# A nanobody against a DUF2283 domain-containing protein

Our target is a DUF2283 domain-containing protein: MKLEYDKSVDAAYIYLKYPLSDGEVKRSVECKKDIIFDFDDHGKLIGVEILNAKKVLGRKVIAESQTV

Our starting nanobody, numbered sequentially rather than by an antibody scheme: QVQLVESGGGLVQPGGSLRLSCAASGSDVSEYSMGWYRQAPGKQRELVAHITISDSTVYADSVKGRFTISRDNAKNTVYLQMNSLKPEDTAVYYCNESTISLFLDLRGIRSEDDSWGQGTQVTVSS

The two are predicted to dock like this:
């Protein structure tokens, strides 16, 4: 499990499977504003995108992330 | 087959405004994340603005406060309102319909299902 943060767009990604390859994400579901769940073609959750990450996540969570 | 057609580009003086349109066919823009990217000569394509199905928006730092992405589901069209234009905004602007998370797209992880328009030129000069 890996957490990355992109400062340029204020977005974070939680990898439940890492690394991800081209085409592995088959379906994305926006559950709540700013939170998107990514699934593979077998219905397994493989990642979570968080937009507006500074607002949605705590500062300590972002500080412990791998900045990209 | 999804087709995205950009329009509204042109020549404008610094400080001016333009509104870009991206008309979609073969898909429903309400069901996808949509975005605007731009590419200046000799530079890599870069994100300008992104809008999710729930209307969450993301902007590049260079355009925050000046550009606004929006969607009109009844017209199946995505817009980019560009205000306070600068010479640095000169580029070909591309509309994108994406089936993958923005974060992964910016990391270069590709989906087979992404669609792109052919682009519209925006030129900002005195």
């Amino acid at each position: 499990m890996k957490l990355e943060y992109d400062k340029s767009v204020d977005a974070a990604y939680i990898y439940l499977k890492y690394p991800l390859s081209d085409g592995e994400v088959k379906r994305s579901v926006e559950c709540k504003k700013d939170i998107i769940f990514d699934f593979d073609d077998h219905g397994k959750l493989i990642g979570v995108e968080i937009l507006n990450a500074k607002k949605v996540l705590g500062r300590k969570v972002i500080a412990e992330s791998q900045t990209v | 087959q999804v087709q995205l057609v950009e329009s509204g580009g042109g020549l404008v003086q610094p400080g001016g405004s333009l509104r870009l349109s991206c008309a979609a066919s073969g898909s429903d823009v309400s069901e996808y994340s949509m975005g605007w990217y731009r590419q200046a000569p000799g530079k890599q394509r870069e994100l300008v603005a992104h809008i999710t199905i729930s209307d969450s928006t993301v902007y590049a730092d260079s355009v925050k406060g000046r550009f606004t992405i929006s969607r009109d589901n009844a017209k199946n069209t995505v817009y980019l309102q560009m205000n306070s234009l600068k010479p640095e905004d000169t580029a070909v602007y591309y509309c994108n319909e994406s089936t993958i998370s923005l974060f992964l797209d910016l990391r270069g992880i590709r989906s087979e299902d992404d669609s792109w328009g052919q682009g519209t030129q925006v030129t900002v000069s005195s």

Every structure and outcome here reflects a computer's prediction of the interface, not a laboratory measurement.

## L102Y

It would seem that L102Y, in the binder's CDR3, leaves predicted affinity far lower. L102 hydrogen-bonds to target E49 through its backbone. Tyrosine could in principle do the same, yet no reliable complex emerges, so perhaps its ring is too bulky. We keep the starting sequence as the working design.

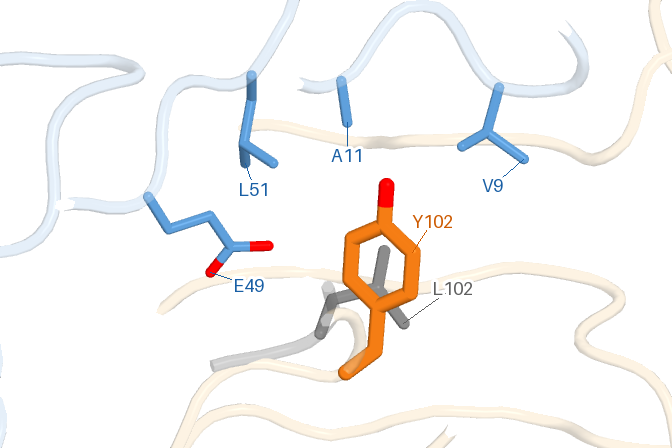
L102Y near target E49 and L51, with the old side chain gray, the new one orange and target residues blue. Here and below, any dashes link polar atoms that lie close in one sampled model; the text counts only contacts that most of the models share.

## F103V

Once F103V is introduced in CDR3, the predicted interaction weakens. The phenylalanine lies against target E4, Y5, D6, A11, A12, Y13, E49 and V68. Valine keeps the backbone hydrogen bond to E49 but reaches only A11, Y13 and E49. It is probably too small to cover this broad patch, and F103 stays.

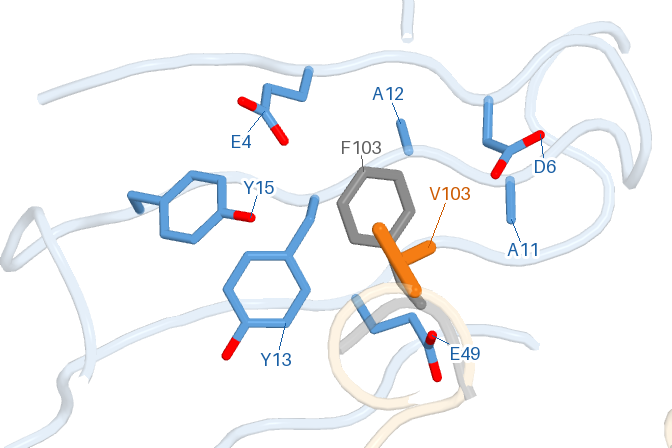
F103V among target E4, D6, A11, Y13 and E49.

## L102I

Here we examine L102I, and modelled binding is diminished by it. The backbone bond to target E49 survives, while over in CDR2, binder S56 loses its bond to the backbone of target D34. These contacts offer no clear explanation, though branching next to the backbone may suit the loop poorly. We keep leucine.

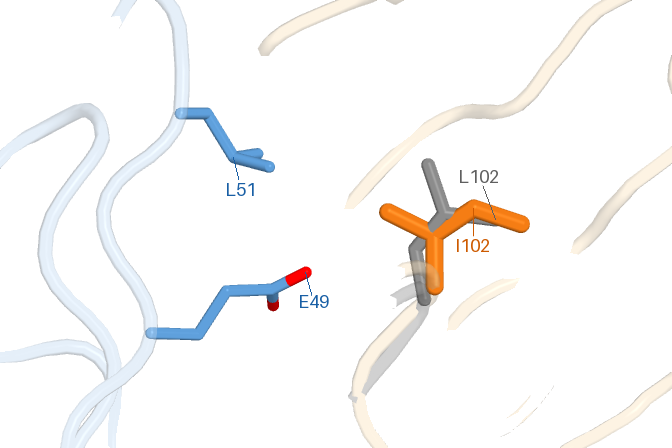
L102I beside target E49 and L51.

## S101F and R107G

What happens to predicted binding with S101F and R107G, both in CDR3, is that it plunges. S101 hydrogen-bonds to target D38 and rests against E49, while R107 forms a salt bridge with target E4 and touches V68. The new residues can supply neither the hydroxyl nor the charge, and no dependable binding arrangement appears. Either change could be responsible, and we drop both.

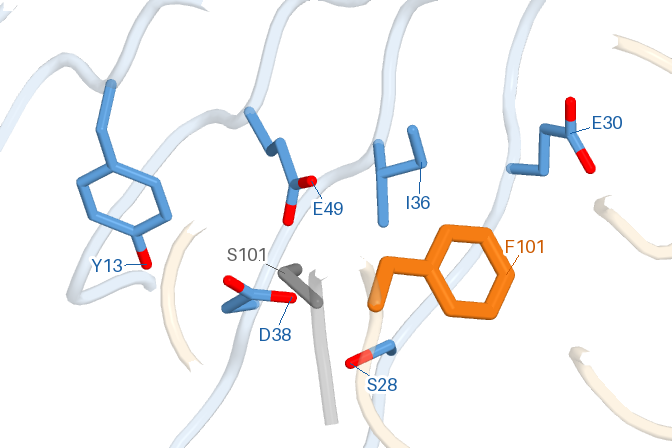
S101F amid target Y13, I36, D38 and E49.

## S56R and L104N

The S56R and L104N pair severely compromises predicted affinity. S56 hydrogen-bonds to target D34, and L104, in CDR3, nestles against target Y13, Y15 and L20. With no trustworthy complex to inspect, we can only guess: arginine may crowd the first site, or polar asparagine may suit the greasy second one badly. Neither goes forward.

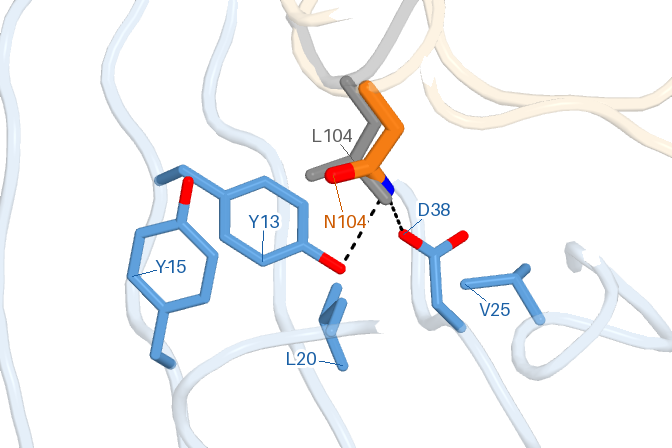
L104N near target Y13, Y15 and L20.

## S101L

It would seem that S101L leaves computed affinity much lower. Again the model cannot place the binder with confidence, and this time the change stands alone. Leucine removes the hydroxyl that bonds to target D38 and brings hydrocarbon bulk next to acidic D38 and E49. We infer that a small polar residue fits better, and serine remains.

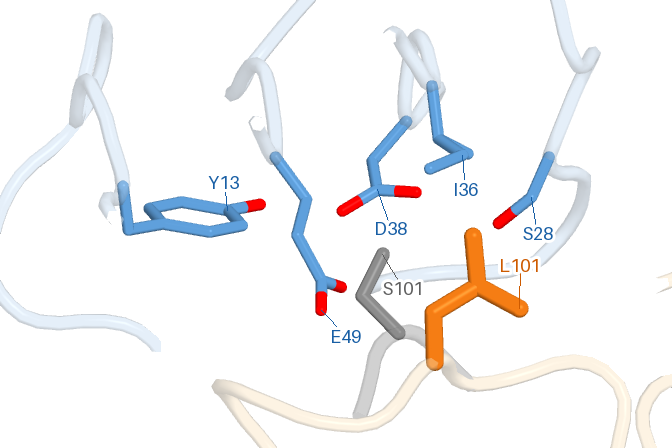
S101L near target D38 and E49.

## S54R

Once S54R is introduced in CDR2, the predicted interaction strengthens. Serine bonds to target E30 through both backbone and side chain. Arginine keeps the backbone bond, reaches E30's own backbone with its side chain, and lies along E30, K32 and K33. Binder T52 also settles against E30, and S56 against D34, although S56 loses its bond to D34's backbone.

No salt bridge appears at R54, so the benefit plausibly comes from reach and hydrogen bonding. R54 joins the working design.

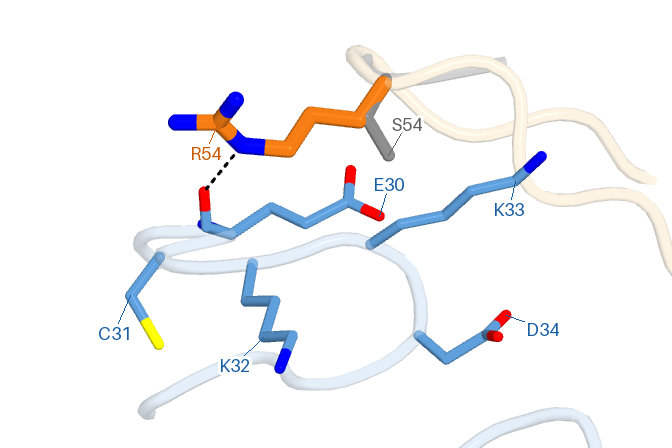
S54R alongside target E30, K32 and K33.

## G108L

Here we examine G108L in CDR3, and expected binding is reduced by it. Both residues merely graze target D22. Elsewhere, binder I100 gains contact with target V25, but F103 slips from Y5, L104 from Y15 and S56 from D34. Glycine may permit a loop shape that seats its neighbors well, so we retain it.

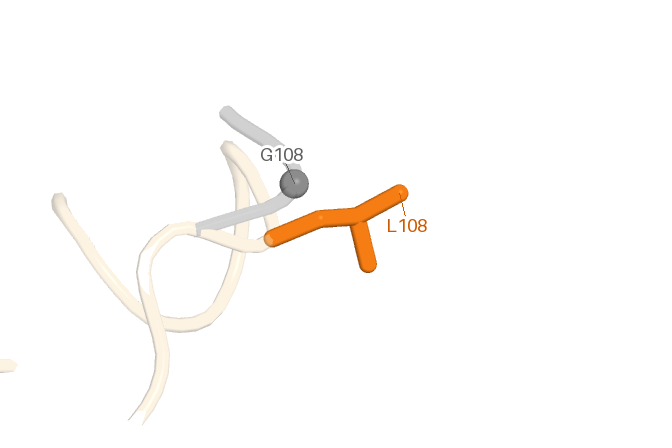
G108L, with no target residue close enough to be drawn.

## I53S and F103N

What happens to modelled binding with I53S in CDR2 and F103N is that it falls steeply. S53 adds a side-chain hydrogen bond to target E30, and N103 adds one to the backbone of A11. Yet asparagine, like valine, lies against only A11, Y13 and E49. The new bonds probably cannot replace the ring's coverage, though I53S may share the blame. We discard both.

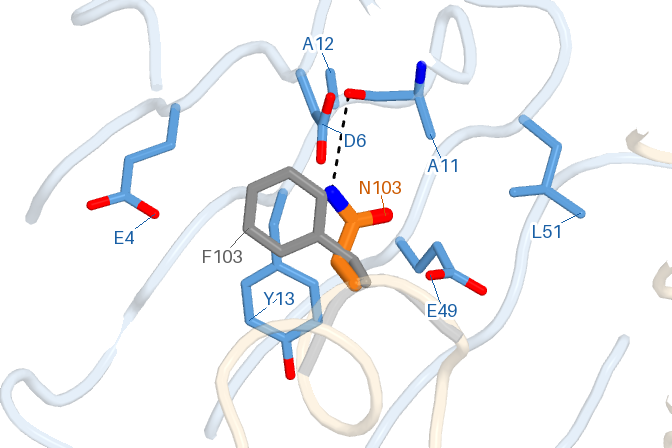
F103N among target A11, Y13 and E49.

## T57Y and L106V

The T57Y and L106V pair, in CDR2 and CDR3 respectively, costs a great deal of predicted affinity. Position 57 only brushes target N52, before and after. Shortening L106 gives up target V9 for a faint touch on D6, and binder S56 no longer sits snugly against K33 and D34. Either loop could account for the decline, and neither change stays.

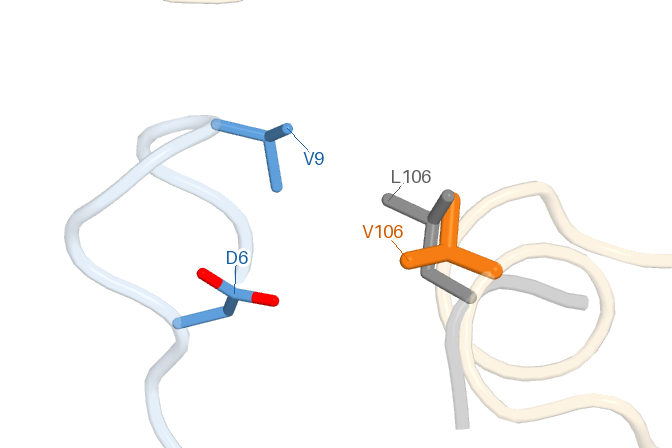
L106V near target D6 and V9.

## S56Q

It would seem that S56Q leaves predicted affinity lower. Glutamine still touches target K33, but loses both the hydrogen bond and the close fit to D34, while binder R54 comes away from K33. Being polar is apparently not enough, as serine's short length seems to matter too. We keep S56.

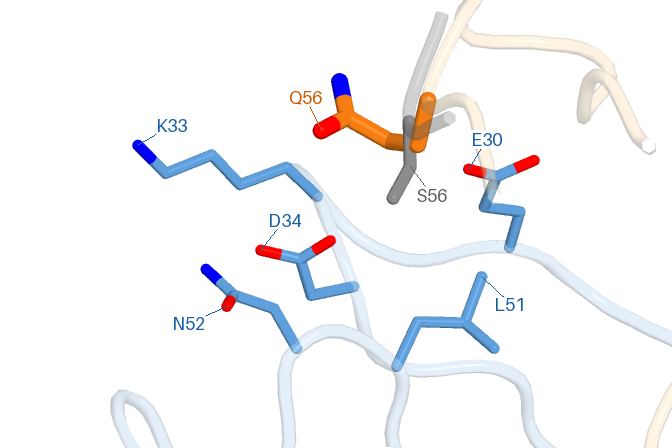
S56Q beside target K33 and D34.

## T52K and F103W

Once T52K in CDR2 and F103W are introduced, the computed interaction weakens greatly. K52 trades threonine's hydrogen bond to target E30 for a salt bridge with E49 and contacts with I36 and L51. W103 covers the phenylalanine's patch and bonds to Y15.

However, binder L104 shifts from target Y15 and L20 toward V25, and R54 leaves K33. The added bulk may displace these neighbors, though we cannot say which change does it. Both are dropped.

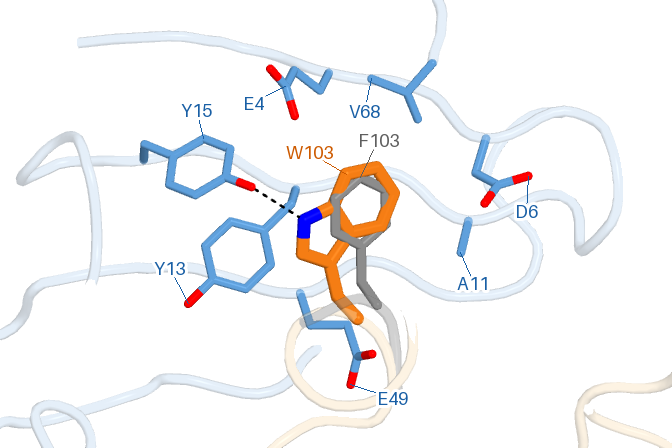
F103W among target E4, Y13, Y15 and E49.

## R54Y

Here we examine R54Y, and predicted binding is diminished by it. Tyrosine keeps the backbone bond to target E30 and lies against E30 and K32. It misses K33, however, and its side chain makes no bond to E30's backbone. Size alone does not appear to reproduce arginine's fit, so R54 remains.

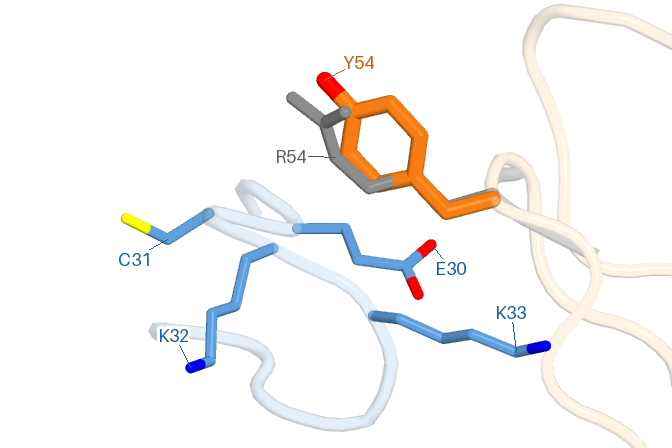
R54Y near target E30, K32 and K33.

## L102A and F103Y

What happens to expected binding with L102A and F103Y is that it goes down. Y103 gains a hydrogen bond to target E4 but loses Y5, D6, A12 and V68. Both positions give up their backbone bonds to E49, and binder S101 switches its bond from D38 to E49. This suggests the whole segment sits differently, through either change or both. We keep neither.

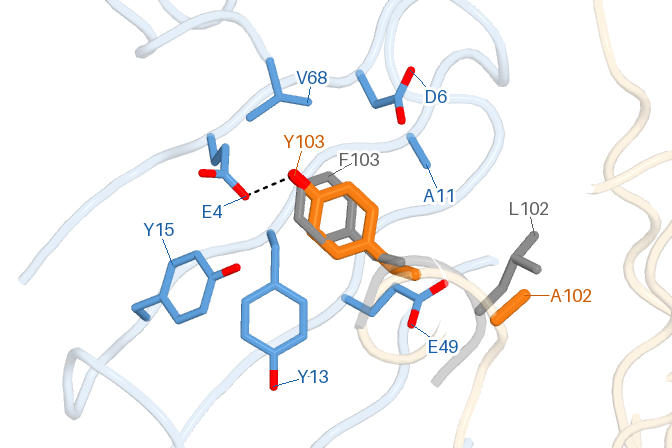
F103Y and L102A near target E4, Y13 and E49.

## T52H and F103S

The T52H and F103S pair sharply compromises modelled affinity, and no convincing complex forms. Histidine replaces the hydroxyl that bonds to target E30, while serine removes the ring covering A11, Y13 and their surroundings. Valine's result makes position 103 a reasonable suspect, but histidine is never tested alone. The working design stands.

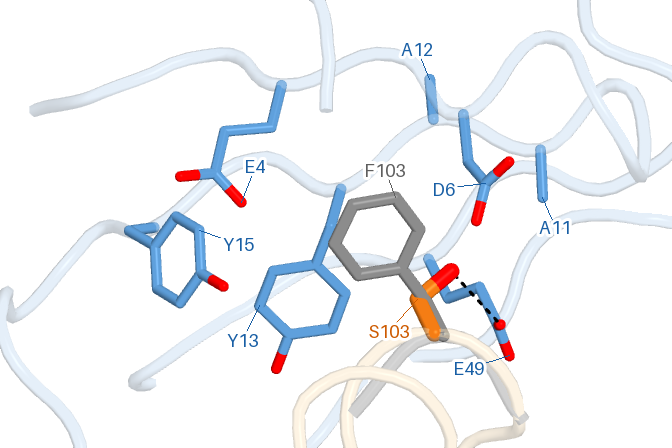
F103S amid target A11, Y13 and E49.

## D28I and R54S

It would seem that D28I and R54S leave predicted affinity lower. Position 28, in CDR1, has no lasting target contact either way. Serine at 54 restores the original bonds to target E30 but forfeits K32 and K33. Since this undoes an earlier gain, it is the likelier cause. We set both aside.

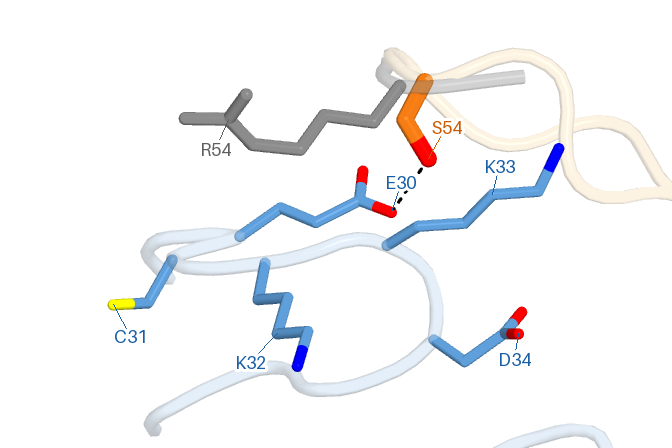
R54S beside target E30, K32 and K33.

## R54K and L104I

Once R54K and L104I are introduced, the predicted interaction weakens. Lysine preserves the charge and the contacts with target E30, K32 and K33, but lacks arginine's bond to E30's backbone. Isoleucine keeps Y13 while exchanging Y15 and L20 for V25. Each conservative swap loses something that may matter, and neither goes forward.

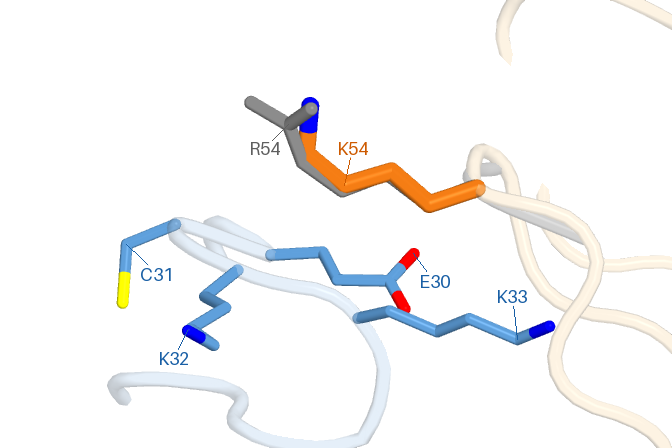
R54K alongside target E30, K32 and K33.

## R107Q and R110K

Here we examine R107Q and R110K in CDR3, and computed binding is enhanced by them. In the working design, R107 forms its salt bridge with target D6. Glutamine gives that up but still touches V68. K110 preserves the backbone bonds to target D22 and G23 and adds close contact with D22.

That contact may help, and the salt bridge appears dispensable, but we cannot divide the credit. Both changes join the working design.

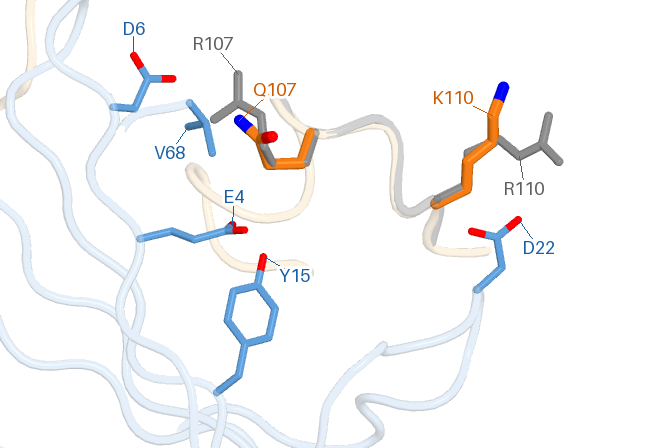
R110K and R107Q with target D6, D22 and V68.

## What this target wants

The best design carries S54R, R107Q and R110K: QVQLVESGGGLVQPGGSLRLSCAASGSDVSEYSMGWYRQAPGKQRELVAHITIRDSTVYADSVKGRFTISRDNAKNTVYLQMNSLKPEDTAVYYCNESTISLFLDLQGIKSEDDSWGQGTQVTVSS

It is predicted to bind far better than the start, with moderate confidence in the modelled interface.

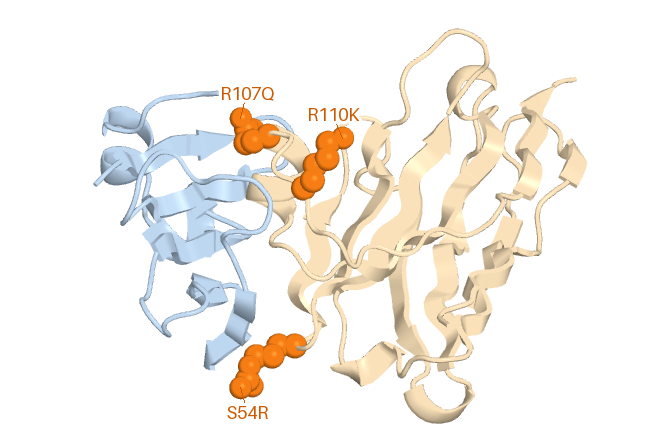
The whole final complex, with the target pale blue, the binder pale orange and side chains that differ from the start as orange spheres.

In CDR3, the predictions favor a small hydroxyl at 101 for target D38, leucine at 102, and phenylalanine at 103 across the patch around A11 and Y13, with backbone bonds to E49. They also favor flexible glycine at 108. On evidence from paired changes only, they prefer leucines at 104 and 106 for the target's hydrophobic surfaces, and Q107 together with K110.

In CDR2, they favor arginine at 54 along target E30, K32 and K33, and short, polar serine at 56 for D34. T52 and I53 add hydrogen bonds to E30.

They discourage hydrophobic bulk at 101, tyrosine or isoleucine at 102, and shrinking 103. They also warn against trading a good fit for an extra hydrogen bond or salt bridge: several designs gain one and still lose predicted affinity.